Antibody Fv design against a DUF3906 domain-containing protein

The target is a DUF3906 domain-containing protein from Bacillaceae, or possibly one domain of it. The site combines helical, strand and loop residues and faces both chains of an antibody Fv. All structures and binding outcomes described here come from computation, not measurement.

Target sequence: MNTYRIQMNCGQIAYLCDFFSQYEDEQIQTVLLSANRVQAVFEAKTPLDIEEAVKHLKQVFQLSKFGPGLYFTIKNM

Starting design: VH: EVQLVQSGAEVKKPGASVKVSCKASGYTFIFSFIYWVRQAPGQGLEWIGEIFPLNRSTNFNEKFKSRATLTVDTSTSTAYLELSSLRSEDTAVYYCARDSALHYWGQGTLVTVSS VL: DIQMTQSPSSLSASVGDRVTITCKASQNVNNGLAWFQQKPGKAPKGLIRSATYLQSGVPSRFSGSGSGTDFTLTISSLQPEDFATYYCQQEDGGTITFGQGTKVEIK

Backbone model:
Amino acid sequence: MNTYRIQMNCGQIAYLCDFFSQYEDEQIQTVLLSANRVQAVFEAKTPLDIEEAVKHLKQVFQLSKFGPGLYFTIKNM
Amino acid sequence: EVQLVQSGAEVKKPGASVKVSCKASGYTFIFSFIYWVRQAPGQGLEWIGEIFPLNRSTNFNEKFKSRATLTVDTSTSTAYLELSSLRSEDTAVYYCARDSALHYWGQGTLVTVSS
Amino acid sequence: DIQMTQSPSSLSASVGDRVTITCKASQNVNNGLAWFQQKPGKAPKGLIRSATYLQSGVPSRFSGSGSGTDFTLTISSLQPEDFATYYCQQEDGGTITFGQGTKVEIK
């Protein structure tokens, strides 16, 4: 089990805050730690390595009802 | 059900301050932005600023930055806007709103500034 | 400071008309553009986010188009409940700015 700090950036960051604040699936759990107008930081707990964790987070958000219309980035801190 | 319930109407004199409250319910208060927007009579919408309750990060419209203070009380799930050095042009309905795309709005608080 | 300019400021239309409202940003806001409807005495209601994406529960007669600096809200067949004031709003990065509003009145 790995713990990562994940930074997300988006001009409409509130969508990512709403989705990832207490998100959980079979692969990853995220908790929102902080946010400002364009950036949010999350703690992620997952058995995935960092590259797979970032890819998974991008995929689950893109498949949500908000993902297709947003330009965002997700990266390890 | 998400609800934002604001404090009642206020009448103030020029130079005074006003503090408007916004009590939130139906969601986890600390994980969503609270936005403040005002509307003068017969006019459009004007963004004042926002606060993120978890870390109290704020961002302001430069027009208001010197006179506006945004705070929260997480124990009561309440956000506050304080606007100082009031002028007659500050007469407006003040709204709080929550989350992405400003989906949930309070009922508004009329602040009247007159001599 | 990003300015949002709406056109027209007001319009008169009949039920069934196709209505278009435009919004121009003073600089590129990508697709960070939303549209709101407001009726007298009520808080605004979100219609469209990210320039083209309909909010939940909004009728399909509403549509948004554009990117960058030029955006359009279209109501394909105006209904009685659509007489209201419409605002565009940018949210792409550091600030939020609203257009001045477009009042849609019954002819």
């Amino acid at each position: 089990m790995n713990t990562y700090r994940i930074q997300m950036n988006c001009g409409q960051i509130a969508y990512l805050c709403d989705f990832f604040s207490q998100y959980e699936d079979e692969q990853i759990q995220t908790v929102l730690l902080s946010a400002n107008r364009v950036q949010a930081v999350f703690e992620a707990k997952t058995p995935l390595d960092i590259e797979e964790a970032v890819k998974h987070l991008k995929q689950v958000f893109q498949l949500s009802k908000f993902g297709p219309g947003l330009y965002f980035t997700i990266k390890n801190m | 059900e998400v609800q934002l319930v604001q404090s009642g109407a206020e009448v103030k004199k020029p130079g005074a301050s006003v503090k408007v409250s916004c009590k939130a319910s139906g969601y986890t208060f600390i994980f969503s932005f609270i936005y403040w927007v005002r509307q003068a009579p017969g006019q459009g919408l004007e963004w004042i600023g926002e606060i993120f309750p978890l870390n109290r990060s704020t961002n302001f419209n430069e027009k208001f930055k010197s006179r506006a203070t945004l705070t929260v009380d997480t124990s009561t799930s309440t956000a506050y806007l304080e606007l100082s050095s009031l002028r007659s042009e500050d007469t407006a309905v003040y709204y709080c709103a929550r989350d992405s795309a400003l989906h949930y709005w309070g009922q508004g608080t009329l602040v009247t500034v007159s001599s | 400071d990003i300015q949002m300019t709406q056109s027209p400021s007001s319009l008169s239309a009949s039920v069934g008309d196709r209505v278009t409202i435009t919004c121009k940003a003073s600089q590129n806001v990508n697709n960070g553009l939303a549209w709101f409807q407001q009726k007298p005495g009520k808080a605004p209601k979100g219609l469209i986010r990210s320039a083209t994406y309909l909010q939940s529960g909004v009728p399909s007669r509403f549509s948004g188009s554009g990117s960058g600096t030029d955006f359009t809200l279209t109501i394909s067949s105006l209904q009685p409940e659509d007489f209201a004031t419409y605002y565009c709003q940018q949210e792409d990065g550091g600030t939020i700015t609203f257009g001045q509003g477009t009042k849609v009145e019954i002819k």

Numbering is sequential along each chain, and binder residues are marked heavy or light. Initially, the heavy chain covers helical target residues between I13 and S21 and the L32–N36 strand, the light chain meets the K65–Y71 loop, and both reach target R37. Each candidate is made from and compared with the parent, the best design so far.

The first candidate carries heavy E50→R in CDR-H2, where the glutamate lies against target R37 and forms a salt bridge with it. Predicted binding is greatly reduced, and the parent stays. No reliable pose emerges, plausibly because an attraction to R37 becomes a repulsion between positive charges.

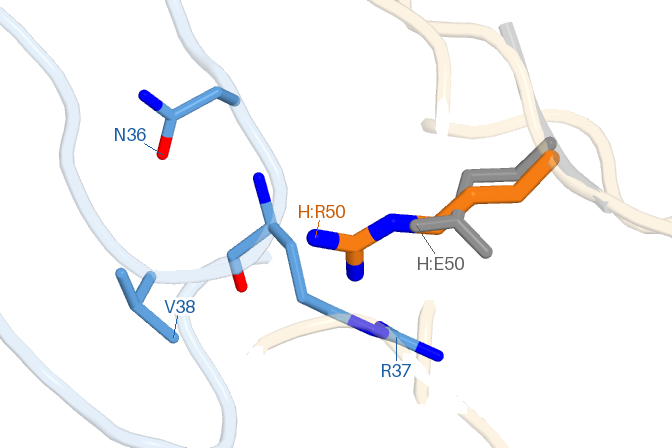
Heavy E50→R is overlaid on the parent's pose, with the old side chain gray, the new one orange and target N36, R37 and V38 blue. Throughout, dashed lines are the polar contacts of just the one model drawn; the text counts only contacts that most of the models share.

Heavy F33→E/Y35→D replaces two CDR-H1 aromatics with acids. Heavy F33 rests on target I13, A14, A35 and N36, while heavy Y35 grazes A14 and R37. The candidate is predicted to bind far more weakly and is dropped. It cannot be placed with confidence. Burying charge on a largely nonpolar patch is probably costly, though neither edit is tested alone.

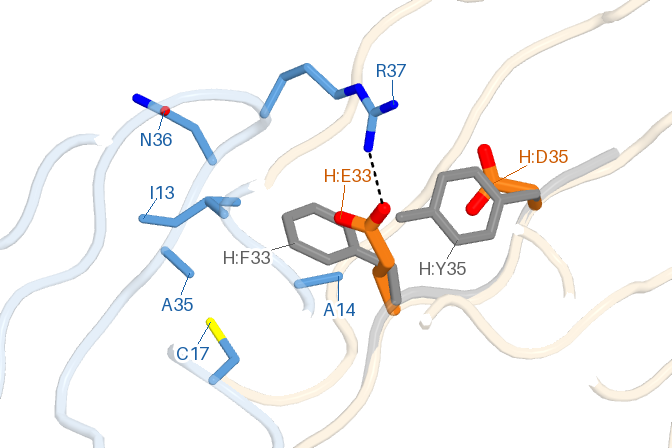
Heavy F33→E/Y35→D is shown with target I13, A14, C17, A35, N36 and R37.

Heavy S100→V alters a CDR-H3 serine that contacts target A14 and Y15 and hydrogen-bonds to D18. Predicted binding is essentially unchanged, so the serine stays. The valine lies against target Y15 and F66 and lacks the bond to D18. Added nonpolar contact may offset that loss, although contacts also shift elsewhere in both chains.

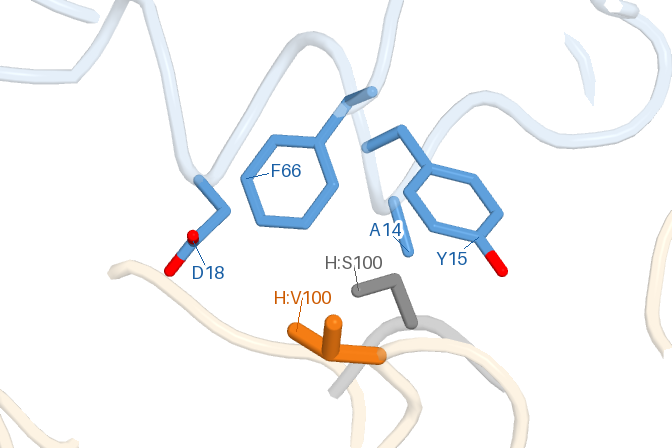
Heavy S100→V is shown with target A14, Y15, D18 and F66.

Heavy E50→D/light E91→D shortens the acids that touch target R37 and form salt bridges with it. Light E91, in CDR-L3, also contacts target Q12 and hydrogen-bonds to it through its own backbone. Predicted binding is improved, and both edits enter the parent. The salt bridges and backbone bond survive, while heavy F33, F52 and L54 gain contact with target R37, C17 and L32, respectively. Some light-chain packing is lost. Shorter acids may let the heavy chain settle closer, but the share of each edit is unknown.

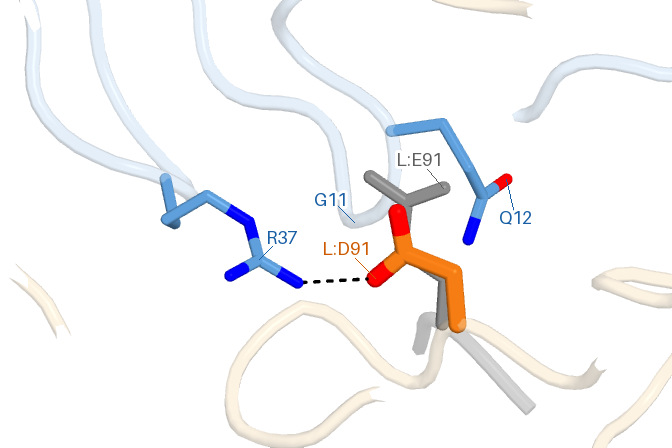
Light E91→D is shown with target G11, Q12 and R37.

Light D91→Y puts an aromatic ring in place of the aspartate that pairs with target R37 and bonds to Q12. Predicted binding falls sharply, and the aspartate is kept. The modelled pose is uncertain, but tyrosine cannot form the salt bridge and may be too bulky here.

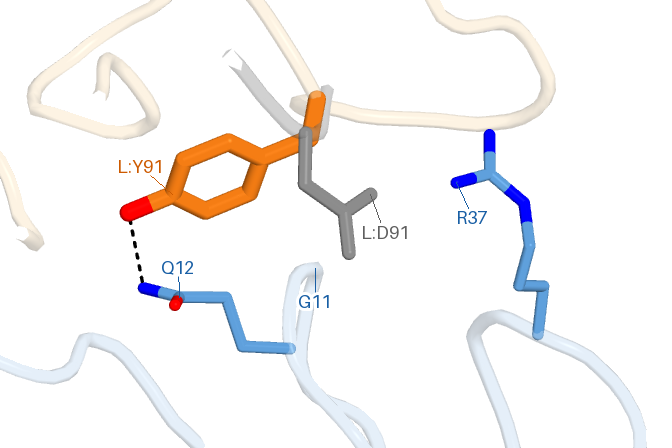
Light D91→Y is shown with target G11, Q12 and R37.

Heavy F52→P/L54→E changes two hydrophobic CDR-H2 residues, the first touching target C17, L32 and A35 and the second L32 and L33. Much weaker binding is predicted, and neither edit is retained. The proline only brushes target A35, and the glutamate keeps L32 but loses L33. Thinner packing, a charge beside leucines or a distorted loop could each contribute.

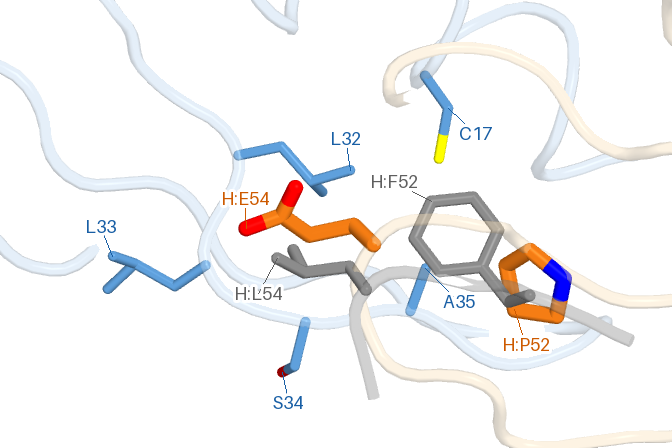
Heavy F52→P/L54→E is shown with target C17 and L32 through A35.

In heavy S100→G/light G93→F, the original serine contacts target A14 and Y15 and bonds to D18 through side chain and backbone. The CDR-L3 glycine shares a backbone hydrogen bond with target G11. Predicted binding is reduced, leaving the parent in place. Heavy G100 scarcely reaches target A14 and Y15, and light F93 skims V38 without bonding to G11. The lost hydrogen bonds seem to outweigh gains elsewhere, including a salt bridge from heavy R98 to target D18.

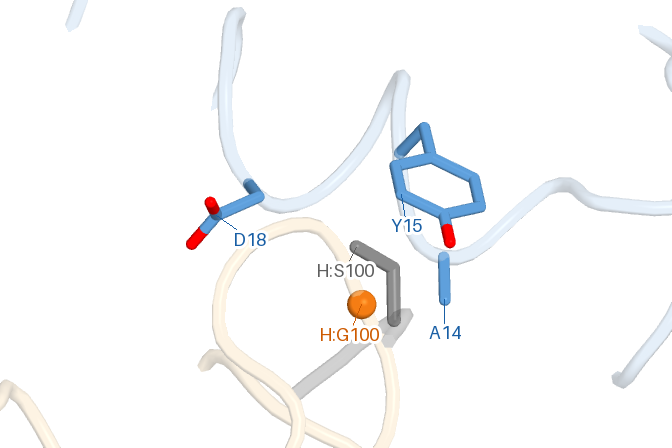
Heavy S100→G is shown with target A14, Y15 and D18.

Heavy F52→L/light T95→S exchanges the ring lying on target C17, L32 and A35 and trims a CDR-L3 threonine in marginal contact with R37. This candidate is predicted to bind more tightly and becomes the parent. The leucine keeps only target A35, and the serine remains marginal. Elsewhere, heavy S57 gains a hydrogen bond to the target A35 backbone, heavy T28 meets Q22, and light S50 regains G69. The benefit may come from a better overall fit and cannot be assigned to either edit.

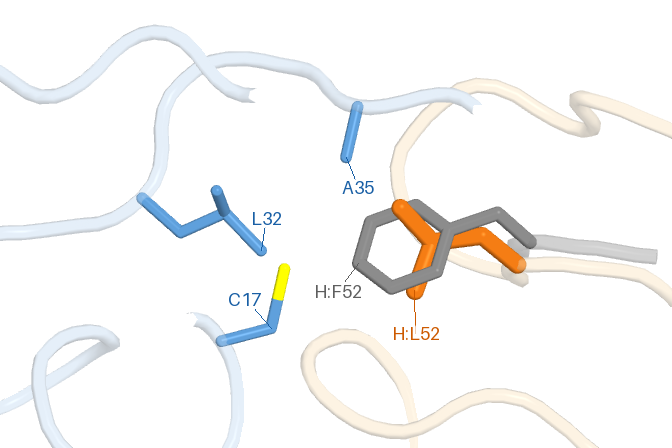
Heavy F52→L is shown with target C17, L32 and A35.

Heavy D99→G removes a CDR-H3 side chain that only just reaches target D18. Predicted binding is improved, and the edit is carried forward. The glycine makes merely glancing contact with target A14 and D18, so new contacts do not explain the gain. Relief of repulsion is a likely reason, since the two aspartates lie close in the starting design, and added backbone freedom may help.

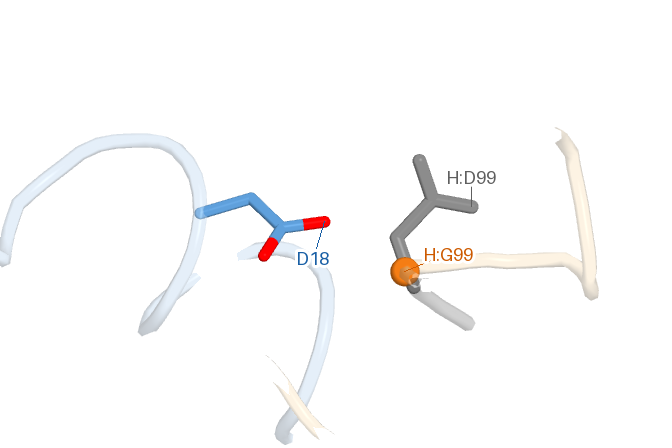
Heavy D99→G is shown with target D18.

Heavy S100→P/light I96→Y replaces the serine contacting target A14, Y15 and D18 and a CDR-L3 isoleucine resting on R37. The pair is predicted to weaken binding and is set aside. Proline touches the same residues as serine without the hydrogen bonds, and tyrosine finds no stable contact. Heavy S32 also loses its bond to target D18, and heavy F33 shifts off N36 and R37. New contacts from heavy N59 to target R37 and heavy R98 to D18 apparently do not compensate.

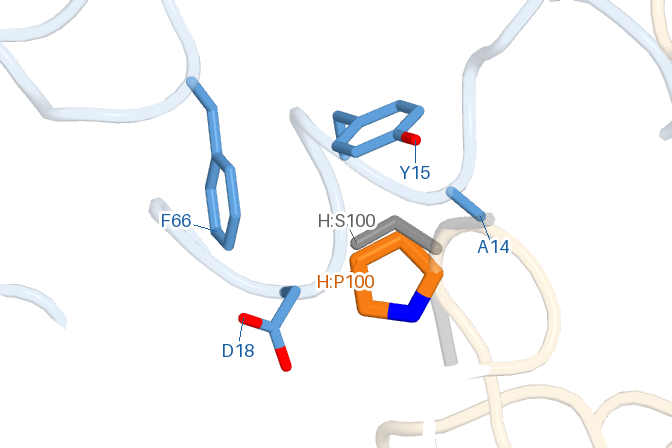
Heavy S100→P is shown with target A14, Y15, D18 and F66.

Heavy T28→S/light I96→E edits a CDR-H1 threonine that touches and hydrogen-bonds to target Q22, along with the isoleucine beside R37. Predicted binding is reduced, and the parent stands. The serine keeps the hydrogen bond but not the packing. The glutamate adds a salt bridge to target R37, yet heavy F33 and D50 no longer pack against that arginine. Another acid may crowd a charge that is already satisfied, although the missing threonine methyl could also matter.

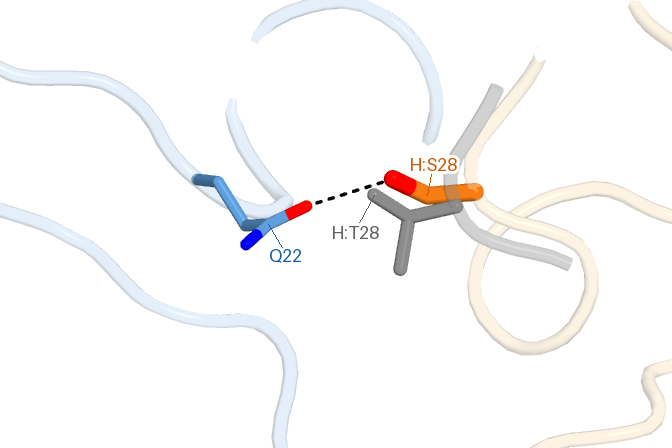
Heavy T28→S is shown with target Q22.

Light N31→D/R49→P involves a CDR-L1 asparagine bonded to the target G69 backbone and a framework arginine that lies on Y15 and F66 and bonds to the backbone of K65, F66 and P68. Predicted binding is greatly reduced, and both edits are discarded. The aspartate touches target G69 without bonding. The proline keeps Y15 and F66 and gains a backbone bond to Y15, but makes no hydrogen bond to the loop. Neither new side chain is a hydrogen-bond donor, which probably leaves the target loop poorly held.

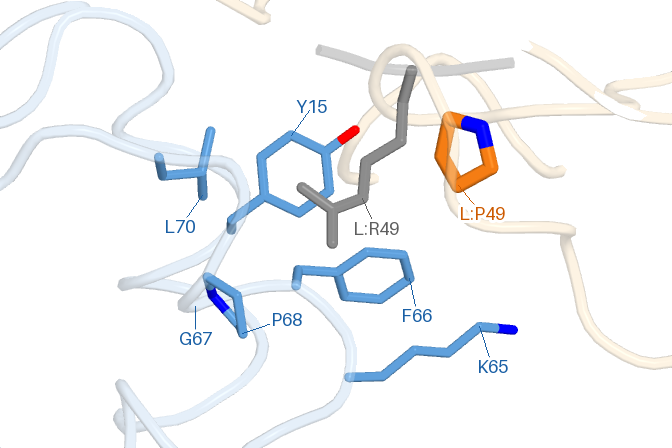
Light R49→P is shown with target Y15, K65 through P68, and L70.

Light D91→Y is now made in the current parent, where the aspartate still pairs with target R37 and bonds to Q12. It is again predicted to bind far more weakly and is not adopted. No dependable pose is found, suggesting that the intervening edits have not eased the preference for an acid here.

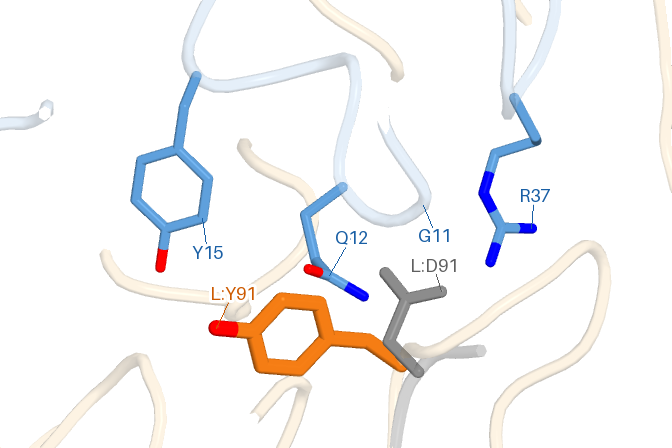
Light D91→Y is overlaid on the parent's pose with target G11, Q12, Y15 and R37.

Heavy G99→Q/light R49→N changes the glycine lightly touching target A14 and D18 and the arginine spanning Y15, F66 and the loop backbone. A large drop in predicted binding follows, and the parent is retained. The glutamine hardly contacts target A14 and R37, and the asparagine only grazes Y15. Asparagine is probably too short to reach the loop, so it forfeits the same bonds as proline. The glutamine may contribute too, as heavy S32 loses its bond to target D18.

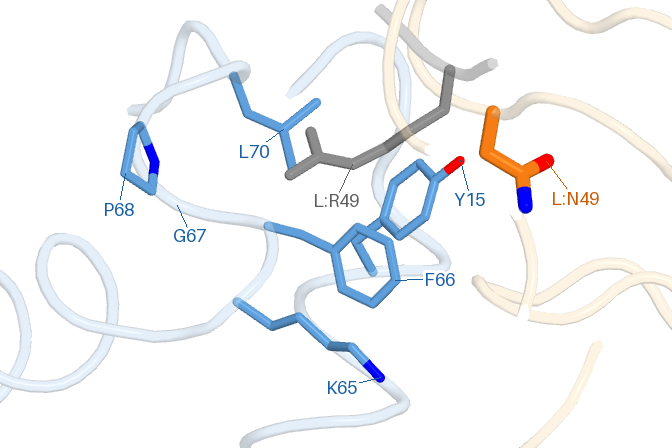
Light R49→N is shown with target Y15, K65 through P68, and L70.

Heavy F31→L/light G93→P replaces a CDR-H1 ring covering target S21, Q22, V31 and L32 and the glycine bonded to G11. The candidate is predicted to bind much more weakly and is not kept. Leucine loses target V31, while proline touches G11 and V38 without the backbone bond. Other heavy-chain packing at target Q22 and R37 also thins. Both the smaller side chain and the rigid proline, which lacks a backbone NH, are plausible causes.

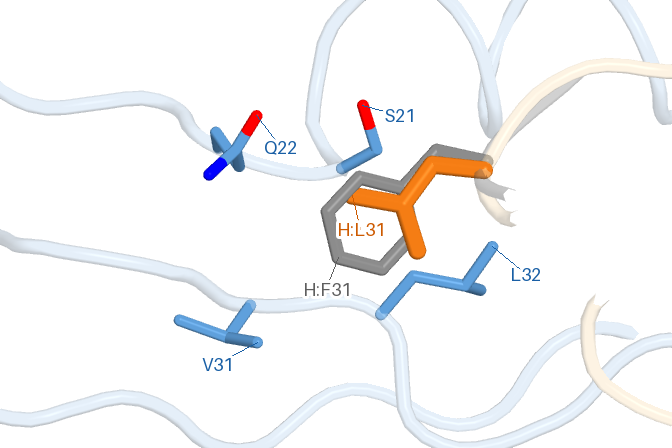
Heavy F31→L is shown with target S21, Q22, V31 and L32.

Light S50→H enlarges a CDR-L2 residue sitting against target G69. Predicted binding is reduced, so the serine remains. The histidine hydrogen-bonds to target Y15 and contacts Y15 and L70, but neighboring light R49 loses its bonds to the F66 and P68 backbone. The ring appears to win its contacts at the expense of more valuable ones.

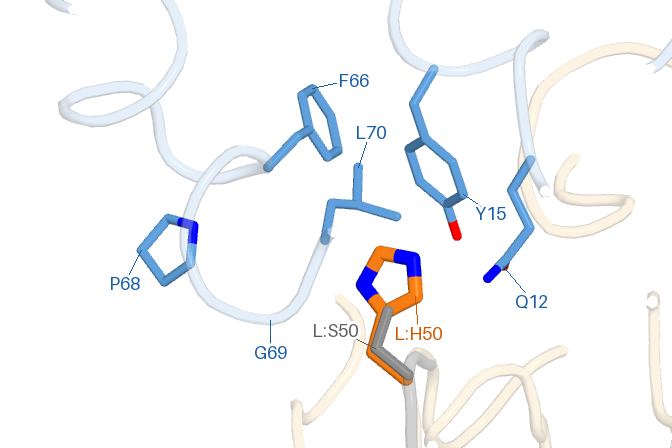
Light S50→H is shown with target Q12, Y15, F66, P68, G69 and L70.

The best design overall carries heavy E50→D/F52→L/D99→G and light E91→D/T95→S. It is predicted to bind far more tightly than the starting design, and its interface is modelled with confidence.

Final design: VH: EVQLVQSGAEVKKPGASVKVSCKASGYTFIFSFIYWVRQAPGQGLEWIGDILPLNRSTNFNEKFKSRATLTVDTSTSTAYLELSSLRSEDTAVYYCARGSALHYWGQGTLVTVSS VL: DIQMTQSPSSLSASVGDRVTITCKASQNVNNGLAWFQQKPGKAPKGLIRSATYLQSGVPSRFSGSGSGTDFTLTISSLQPEDFATYYCQQDDGGSITFGQGTKVEIK

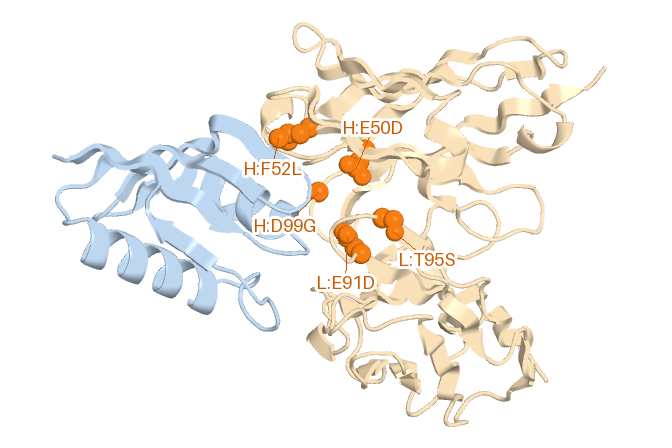
The whole final complex is shown with the target pale blue, the binder pale orange and side chains that differ from the start as orange spheres.

The predictions favor a binder that holds target R37 between acids at heavy 50 and light 91, with a pair of aspartates preferred to a pair of glutamates, and with heavy F33 and light I96 packed alongside. They favor a long hydrogen-bond donor, arginine, at light 49 to engage the backbone of target K65, F66 and P68, with a small neighbor at light 50. Across the target helix and strand, they favor aromatics at heavy 31 and 33 and leucines at heavy 52 and 54. Near target D18, glycine is preferred to aspartate at heavy 99, and serine and valine serve about equally at heavy 100. Glycine at light 93 preserves the backbone bond to target G11.

Several of these preferences rest on paired edits. With that limit, the predictions argue against removing or reversing the acids around target R37, adding another at light 96, placing charge on the nonpolar patches, and introducing prolines or bulky rings that cost existing hydrogen bonds.